# Reading a Helical Binder Against a MarR-Family Regulator

The target is a DNA-binding transcriptional regulator of the MarR family, from Pseudomonadota. Its binding site poses a mixed chemical problem. Target residues Ile15, Leu16, Phe19, Leu26, Leu67 and Ile75 offer greasy surface, but charged side chains lie among them: Arg4, Arg20, Arg42 and Arg74 on one side of the ledger, Glu9, Glu13, Glu24, Asp27 and Asp78 on the other. A binder has to cover the first group without leaving the second unanswered.

Target sequence: MEKRTRRGEILTELILEIFRVNGEMLDIGNDLTRPHGLTSARWQVMGAVELAGQALTVSQIARRMGLARQGVQRIVNDLEKMELVIAERNLDHKRAPLFSISKAGEKVMAKIDKAQAQWVNRISRTLGEGELEQALQTLRTIRDRSEIHKPE

The binder is a 79-residue minibinder. Its helix 1 lies along target residues Glu9 to Phe19, and its helix 3 runs from Arg20 towards Ile75, followed by a loop near Arg74.

Starting binder sequence: SKKLGDKFKSVMALHTEVIQNGKLDDEVLKKAAEVLEEEDVKALLKVVEYAKDFYEEDQIKEMRKKLKDLLKKVKKREQ

In silico complex, binder last:
């Protein structure tokens, strides 16, 4: 068995820390969205549809997010009941509706965006701009290298 | 070094099981109890709370219980 180099150990620890930070960010997302009757999960599903710039099926949303389709279906059903997304007929696949963000959904997303901006502005006051830029560049480099050097 | 690799595999496996399966494998939990730290288990509990919109309440309750039991085992080992 090949041992990790020191750089390999540090990278492994960094990846583990990313999972820990992700957990904390999901909690923060729940806090930011709670006043609007949403959760981090519901917010992320709406965000995936919004970012796509077009209506998506549940399967397309799940694929973009890397999530189980059945779970995404539950969230989309809830969002439709809340009138935050709209079902549209899918002319290519009549049994797979397309979903887009409603006007009410757009208003909620804008309010959450404002709250998120306020939160990151507050938390970043104690973080150096250079430190943030260096961390961002390191994470982007890891992502780029991972895409080029995929495991076999 | 070997313990670090086992921790990484356990975190990846449990994270995937929460997100994609809505249930936790007992053999994976048994291995995780030997290598995970308290912070790892706490992060996984936050992922379970995120997943509660995806799965049935009884699935979430079961995963939460298993991870709370795991947290107790990890805290005891670290003492």
């Amino acid at each position: 068995m090949e041992k990790r180099t020191r750089r390999g150990e540090i990278l492994t620890e960094l990846i583990l820390e990313i999972f820990r930070v992700n957990g904390e960010m999901l909690d923060i997302g729940n806090d930011l969205t709670r006043p609007h009757g949403l959760t981090s999960a519901r917010w992320q599903v709406m965000g995936a549809v919004e970012l796509a710039g077009q209506a998506l099926t549940v399967s397309q949303i799940a694929r973009r997010m890397g999530l189980a389709r059945q779970g995404v279906q539950r969230i989309v059903n809830d969002l439709e009941k809340m009138e935050l997304v709209i079902a549209e007929r899918n002319l290519d696949h009549k049994r797979a509706p397309l979903f887009s963000i409603s006007k009410a959904g757009e208003k909620v997303m804008a309010k959450i965006d404002k709250a998120q901006a306020q939160w990151v502005n507050r938390i970043s006051r104690t973080l150096g701009e250079g430190e943030l830029e260096q961390a961002l560049q390191t994470l982007r480099t890891i992502r780029d290298r991972s895409e080029i050097h995929k495991p076999e | 070094s070997k313990k670090l690799g086992d921790k990484f595999k356990s975190v990846m496996a449990l994270h995937t099981e929460v997100i994609q399966n809505g249930k936790l494998d007992d053999e994976v939990l048994k291995k995780a109890a030997e290598v995970l730290e308290e912070e790892d288990v706490k992060a996984l509990l936050k992922v379970v709370e995120y997943a509660k919109d995806f799965y049935e309440e009884d699935q979430i309750k079961e995963m939460r219980k298993k991870l709370k039991d795991l947290l107790k085992k990890v805290k005891k080992r670290e003492q």

All structures and binding outcomes here are computed, and none has been measured. Whether any of these designs binds in reality is unknown. Each variant is compared with the baseline, the best design so far, and its edits are carried forward only if it replaces that baseline.

## Helix 3 and the loop that follows it

The first variant makes one edit, Glu56 to Asp, and its predicted affinity flag reads flat. Binder Glu56 sits in the loop after helix 3, where it forms a salt bridge with target Arg74. Asp56 keeps that salt bridge. The likely reason for the small effect is that the negative charge is retained on a side chain only slightly shorter. The baseline stays as it was.

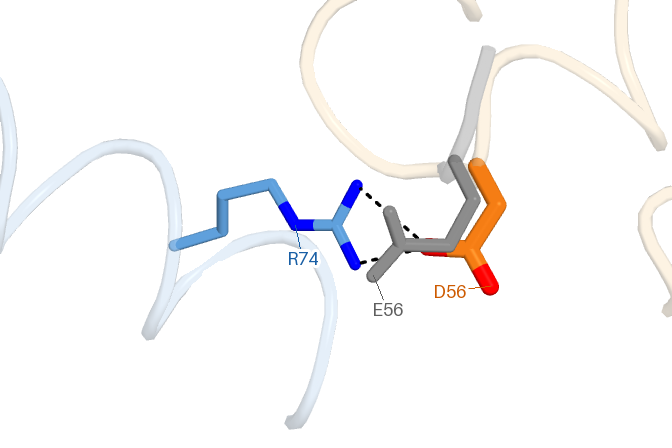
Close-up of Glu56 to Asp in the binder, with the old side chain in gray, the new one in orange and target Arg74 in blue. Dashes in these pictures mark polar contacts in a single prediction; the text counts only contacts that most of the models share.

The next variant combines Lys46 to Tyr with Tyr50 to Arg, and is expected to weaken binding severely. In the baseline, Lys46 pairs with target Glu24 and Asp27, while Tyr50 lies against Leu26, Ser40 and Ala41 and hydrogen-bonds to Gln44. With both edits, the model no longer places the binder reliably, so no new contacts can be read. A plausible cause is that the pair removes a positive charge facing two acids and puts another beside a largely nonpolar patch. The variant cannot divide the blame, and neither edit is kept.

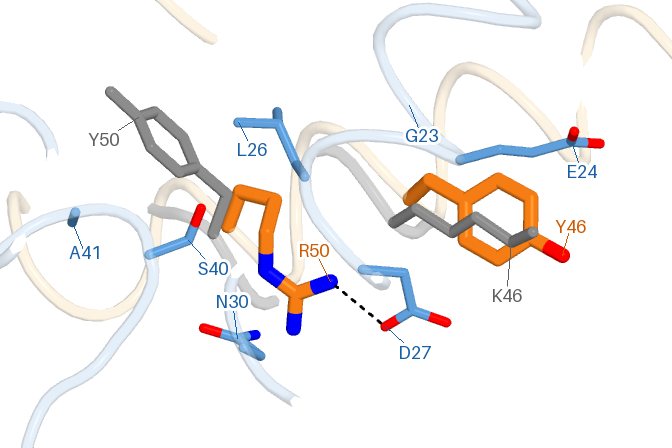
Close-up of Lys46 to Tyr and Tyr50 to Arg in the binder, with target residues including Glu24, Leu26, Asp27 and Ala41.

If this binder is edited by Phe54 to Met, it is predicted to bind the target more strongly. Phe54, on helix 3, touches target Ala41, Leu67, Gly71 and Ile75. Met54 gives up Ala41 but holds the other three, and binder Ile19 and Tyr50 now also reach Leu67. Methionine's flexible, nonpolar side chain may suit this surface better than a rigid ring. Met54 enters the baseline.

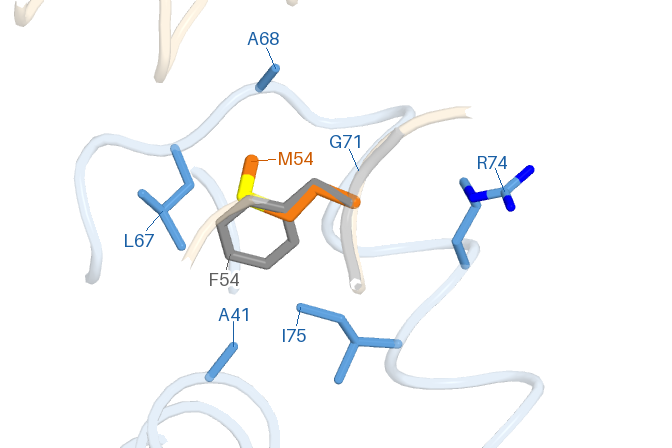
Close-up of Phe54 to Met in the binder, with target residues including Ala41, Leu67, Gly71 and Ile75.

## From the start of helix 1 across to helix 3

Evaluated together, Leu4 to Gln and Met54 to Glu give a variant predicted to bind far more weakly than the baseline. Leu4, near the start of helix 1, rests on target Glu9, Thr12 and Glu13. Gln4 replaces part of that contact with hydrogen bonds to Glu13 and to the backbone of Glu9. Glu54 keeps only Gly71, losing Leu67 and Ile75. Both edits swap a nonpolar side chain for a polar one, which probably costs more than the new hydrogen bonds return, though the two effects cannot be separated. The baseline is unchanged.

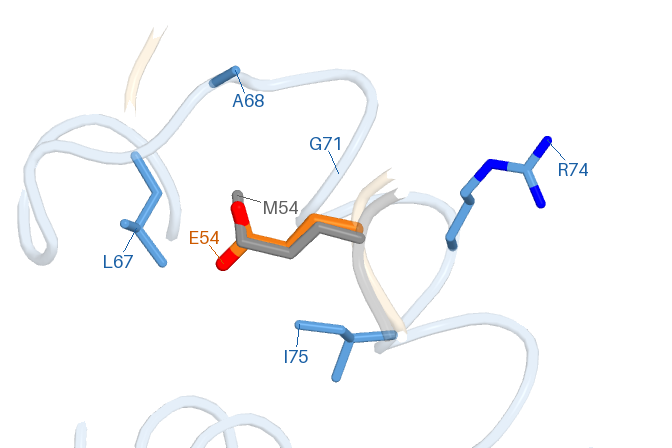
Close-up of Met54 to Glu in the binder, with target residues including Leu67, Gly71 and Ile75.

The predicted verdict on Ala43 to Phe is reduced binding. Ala43 is a small helix 3 residue lying against target Arg20. Phe43 touches more of the target, adding Phe19 and Gly23 to Arg20, yet the design fares worse. The contact list alone does not explain this; the ring may simply be too bulky for a place where alanine fits. Ala43 remains.

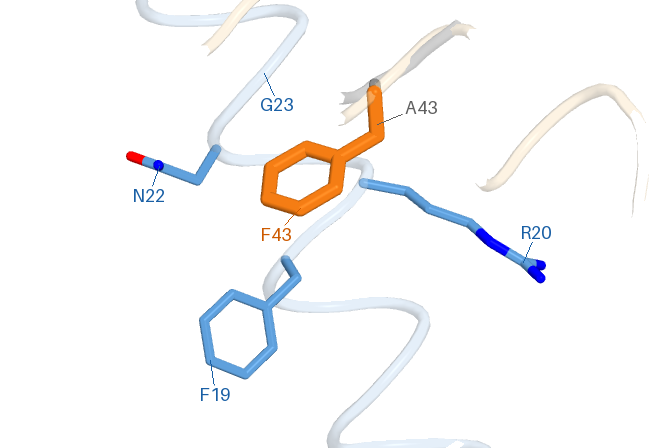
Close-up of Ala43 to Phe in the binder, with target Phe19, Arg20, Asn22 and Gly23.

After Lys52 to Glu and Asp53 to Gln, the predicted affinity for the target is lower. Lys52 has no steady contact with the target, before or after. Asp53 does much more: it hydrogen-bonds to Thr39, forms a salt bridge with Arg42 and touches Ile75, despite lying near the like-charged Asp78. Gln53 hydrogen-bonds to both Thr39 and Arg42 but loses Ile75, and the backbone hydrogen bond from binder Tyr55 to Arg74 disappears as well. Losing the negative charge opposite Arg42 may contribute, though the edits were made together. Neither is carried forward.

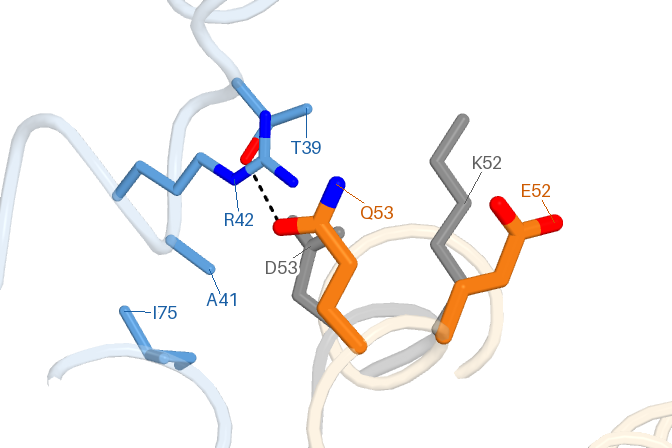
Close-up of Lys52 to Glu and Asp53 to Gln in the binder, with target Thr39, Ala41, Arg42 and Ile75.

For Glu39 to Asp, the affinity flag is again predicted flat. Glu39, on helix 3, forms a salt bridge with target Arg20, whereas the shorter Asp39 scarcely reaches it. Binder Glu37 and Asp40 also pair with Arg20 in the starting interface, so this third acid may be largely redundant. The baseline keeps Glu39.

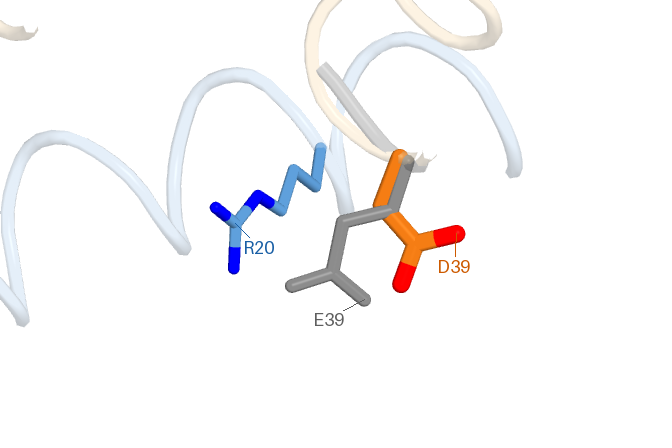
Close-up of Glu39 to Asp in the binder, with target Arg20.

Ser1 to Trp is expected to weaken binding. Ser1 lies in the loop before helix 1, and its backbone, not its side chain, hydrogen-bonds to target Arg4. Trp1 has no steady contact with the target at all. The large ring may disturb the placement of this end of the chain, costing the backbone bond without finding a surface of its own. Ser1 stays.

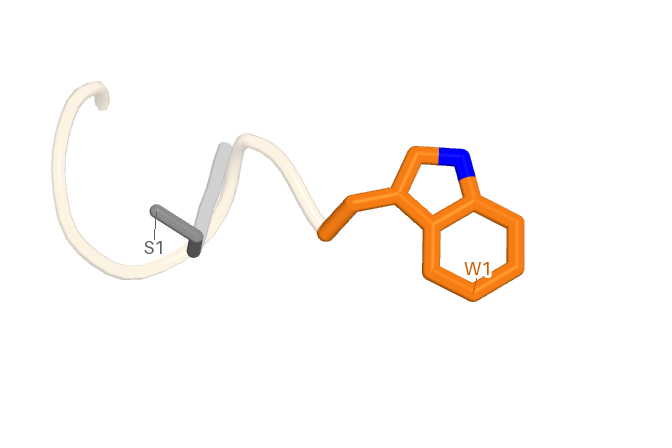
Close-up of Ser1 to Trp, with the old binder laid onto the new pose and no target residue near enough to be drawn.

## The aromatic positions and the rim around them

If this binder is edited by Tyr50 to Phe and Tyr55 to Trp, it is predicted to bind the target more strongly. Phe50 gives up the hydrogen bond to target Gln44 but keeps every packing contact of Tyr50: Leu26, Ser40, Ala41, Gln44 and Leu67. Trp55, in the loop, keeps the backbone hydrogen bond to Arg74 and adds contact with Ala68 and Gln70. Binder Ile19 also gains a backbone-to-backbone hydrogen bond with Ala68. A nonpolar ring may suit the surroundings of position 50, but the pair leaves the source of the gain open. Both edits join the baseline.

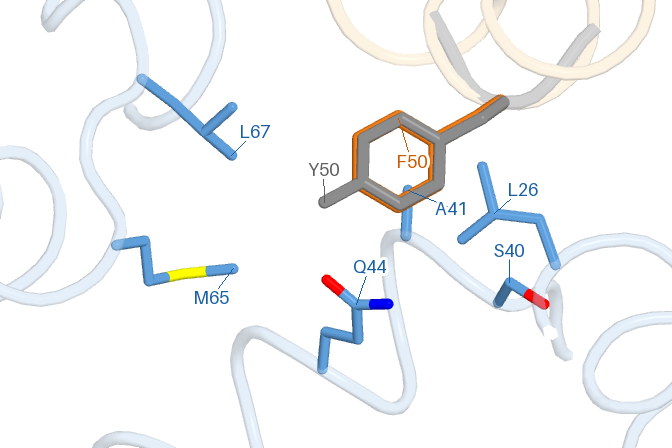
Close-up of Tyr50 to Phe in the binder, with target residues including Leu26, Ala41, Gln44 and Leu67.

Evaluated as a pair, Leu4 to His and Met54 to Ala give a variant predicted to bind much more weakly than the baseline. His4 keeps only a hydrogen bond to target Glu9, where Leu4 also covers Thr12 and Glu13. Ala54 touches Gly71 but no longer reaches Leu67, and the backbone hydrogen bond from position 54 to Arg74 is gone. Lost nonpolar contact at both sites is the likeliest cause, with the shares unknown. The baseline holds.

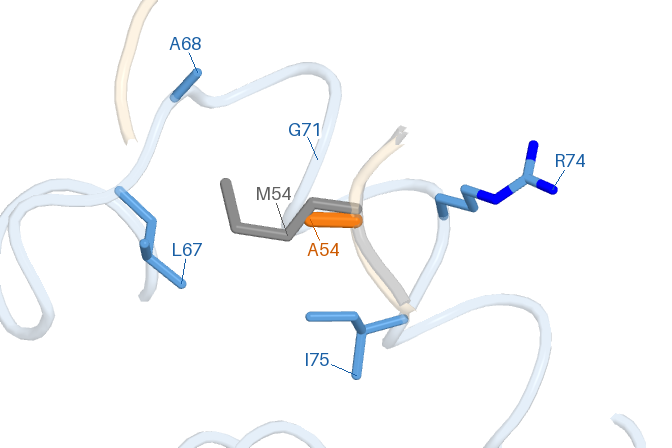
Close-up of Met54 to Ala in the binder, with target residues including Leu67, Gly71, Arg74 and Ile75.

The predicted verdict on Lys7 to Arg, His15 to Asn and Glu49 to Asp is unchanged binding. Arg7 repeats what Lys7 does on helix 1, lying against target Leu16 with its positive charge near Arg20. Asn15 still touches Phe19. Asp49 comes close to the like-charged Asp27, while several neighbouring binder residues shift their contacts around Phe19. The set preserves most of the local chemistry, which may be why it is tolerated. None of the three is adopted.

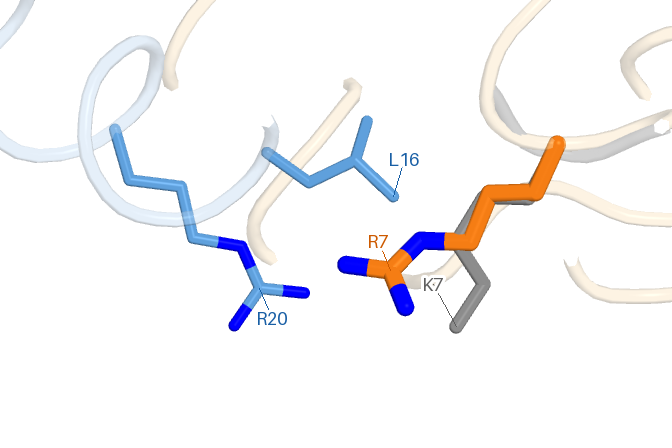
Close-up of Lys7 to Arg in the binder, with target Leu16 and Arg20.

After Ser1 to Asn, Leu4 to Tyr and Asp53 to Val, the predicted affinity for the target is far lower. The N-terminal end actually gains contacts: Asn1 bonds to target Arg4 and Glu9, and Tyr4 still covers Glu9, Thr12 and Glu13 while adding Arg4 and a hydrogen bond to Glu13. Val53, however, retains only Ile75, losing Thr39, Ala41 and the salt bridge with Arg42. An uncharged side chain opposite Arg42 is a reasonable suspect, but the combination proves nothing about any single edit. The baseline remains.

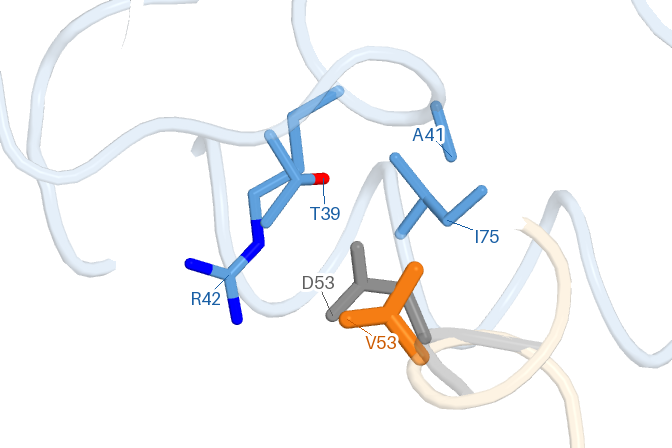
Close-up of Asp53 to Val in the binder, with target Thr39, Ala41, Arg42 and Ile75.

For Gly5 to Lys, Glu37 to Asp and Asp53 to Glu, the predicted affinity flag points down. Lys5 lies against target Arg4, placing two positive charges together. Asp37 keeps the salt bridge with Arg20. Glu53 keeps its links to Thr39 and Arg42 but loses Ala41 and Ile75, so charge alone may not be enough at position 53; size may matter too. The three edits are not separated, and all are set aside.

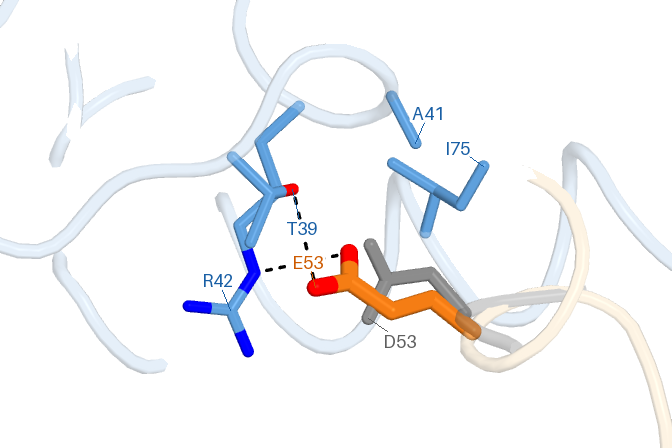
Close-up of Asp53 to Glu in the binder, with target Thr39, Ala41, Arg42 and Ile75.

## Helix 1 and the loop end revisited

Lys7 to Arg, His15 to Asn and Trp55 to Phe are expected to leave binding as it is. Arg7 and Asn15 keep the contacts of the residues they replace. Phe55 retains the backbone hydrogen bond to target Arg74 but loses Ala68 and Gln70. The ring's contact with those two residues therefore seems to carry little weight here, unless another edit offsets its loss. The baseline keeps Trp55.

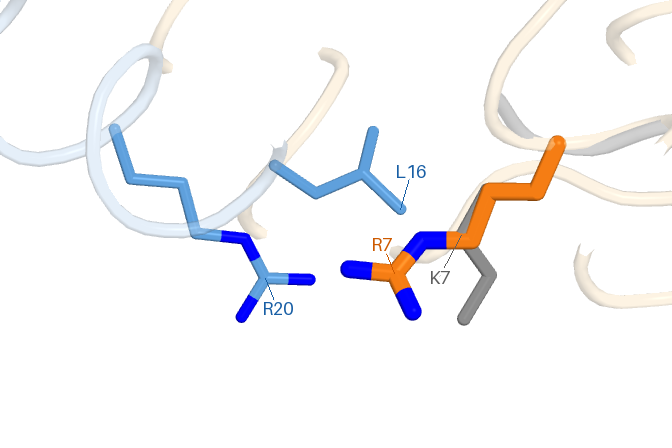
Close-up of Lys7 to Arg in the binder, with target Leu16 and Arg20.

If this binder is edited by Lys2 to Glu alone, it is predicted to bind the target just as strongly. Position 2, at the start of helix 1, has no steady target contact with either residue. That absence is probably why even a reversal of charge passes almost unnoticed. Lys2 stays for now.

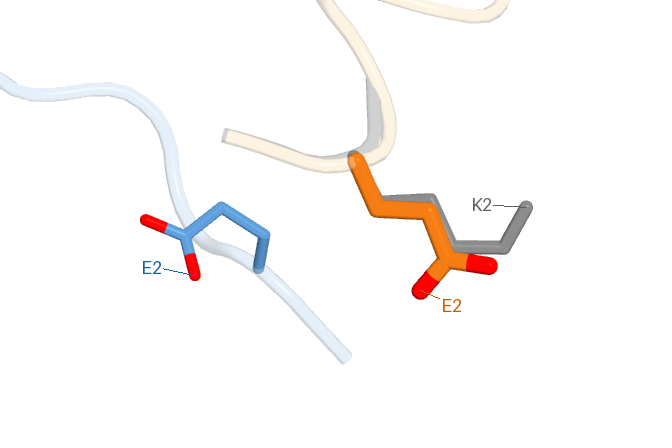
Close-up of Lys2 to Glu in the binder, with target Glu2.

Evaluated together, Phe8 to Leu and Ala43 to Val give a variant predicted to bind about as strongly as the baseline. Leu8 keeps target Thr12 and Ile15 and adds Leu16 and Phe19; Val43 still lies against Arg20. Both positions stay nonpolar, and valine is a far smaller step up from alanine than phenylalanine is. That may explain the tolerance, although opposing effects could cancel. Neither edit is taken up.

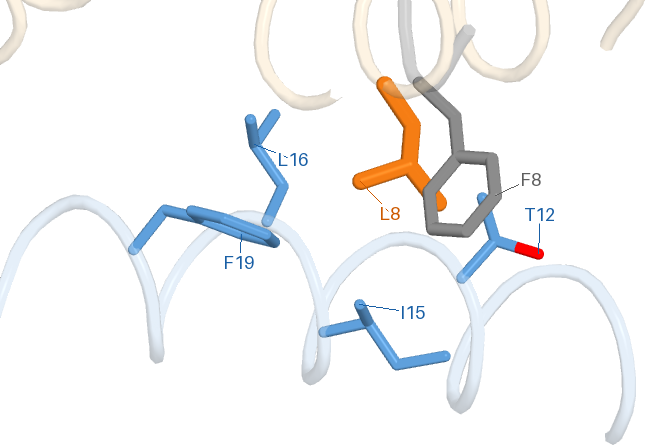
Close-up of Phe8 to Leu in the binder, with target Thr12, Ile15, Leu16 and Phe19.

The predicted verdict on Lys2 to Glu, Lys7 to Arg and Ile19 to Leu is improved binding. Glu2 remains clear of the target, and Arg7 keeps the contacts of Lys7. Leu19 also matches Ile19, touching target Leu67 and sharing a backbone-to-backbone hydrogen bond with Ala68. The contacts do not explain the gain. Since Lys2 to Glu alone changes little, and Lys7 to Arg changes little in company, Ile19 to Leu is the leading suspect, not a proven cause. All three edits enter the baseline.

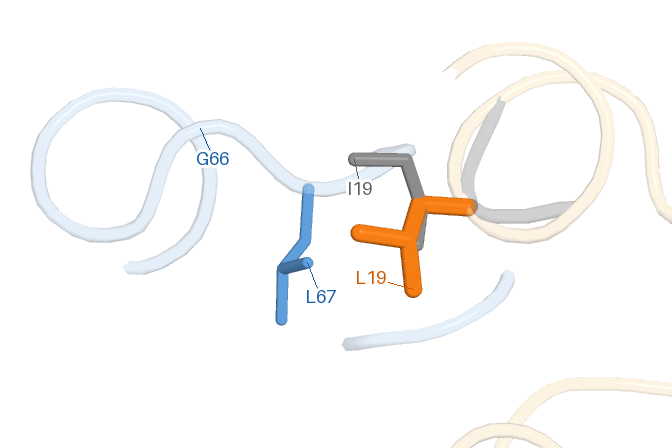
Close-up of Ile19 to Leu in the binder, with target Gly66 and Leu67.

After Glu56 to Asp, tried now on the updated baseline, the predicted affinity for the target is about the same. This time Asp56 hardly reaches target Arg74, whereas Glu56 forms a salt bridge with it. Since binding is predicted to hold even so, this exposed charge pair probably contributes little. Glu56 stays.

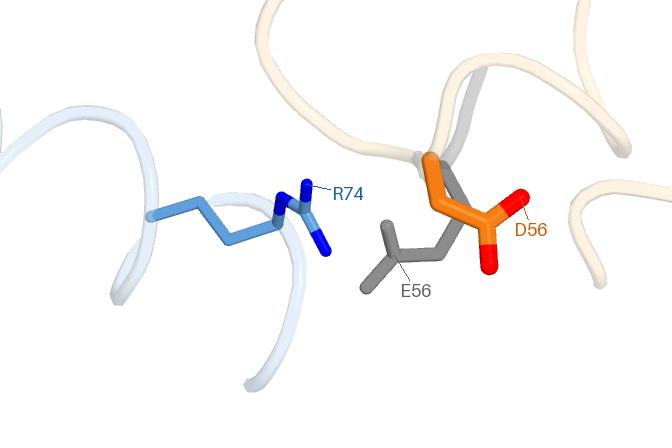
Close-up of Glu56 to Asp in the binder, with target Arg74.

## What this target wants from a binder

The best design is the baseline left standing after this last variant. It carries Lys2 to Glu, Lys7 to Arg, Ile19 to Leu, Tyr50 to Phe, Phe54 to Met and Tyr55 to Trp, and is predicted to bind far more strongly than the starting design.

Final binder sequence: SEKLGDRFKSVMALHTEVLQNGKLDDEVLKKAAEVLEEEDVKALLKVVEFAKDMWEEDQIKEMRKKLKDLLKKVKKREQ

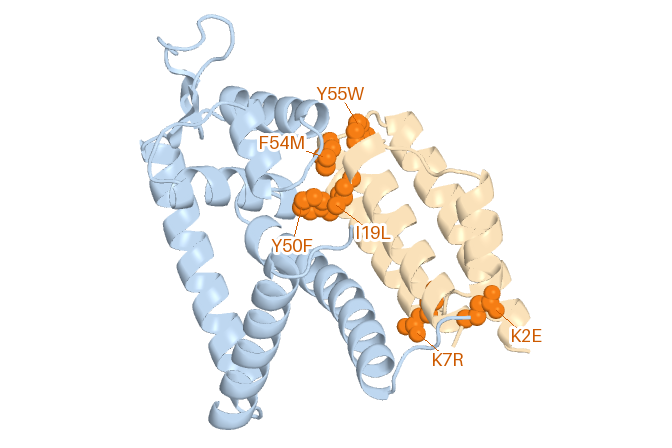
The whole final complex, with the target in pale blue, the binder in pale orange and the side chains that differ from the start shown as orange spheres.

The predictions favor a nonpolar spine with charges placed at its edges. At position 54, methionine is the clearest choice, facing target Leu67, Gly71 and Ile75; glutamate and alanine appear only in variants that fare far worse. Leucine at position 4 is the safest option against Glu9, Thr12 and Glu13, since every variant that replaces it loses heavily, though always alongside another edit. Phenylalanine at 50 and leucine at 19 belong to improved combinations, so their individual value is likely but unproven. Position 55 accepts tryptophan or phenylalanine with little predicted difference.

Among the charged positions, aspartate at 53 looks best matched to Thr39 and Arg42: glutamine, valine and glutamate all occur in weaker variants, none of them a test of that position alone. Lysine at 46 suits the acidic pair Glu24 and Asp27, though it too was replaced only in company. Glu39 and Glu56 tolerate shortening to aspartate, and position 2 tolerates a reversed charge.

The predictions advise against a bulky ring at position 43, where alanine works and valine seems acceptable, and against tryptophan at position 1, where the backbone makes the useful bond to Arg4. They also caution against judging a design by its number of contacts: Phe43 gains contacts and is predicted to bind less well, while Phe50 gives up a hydrogen bond within a pair that is predicted to bind better.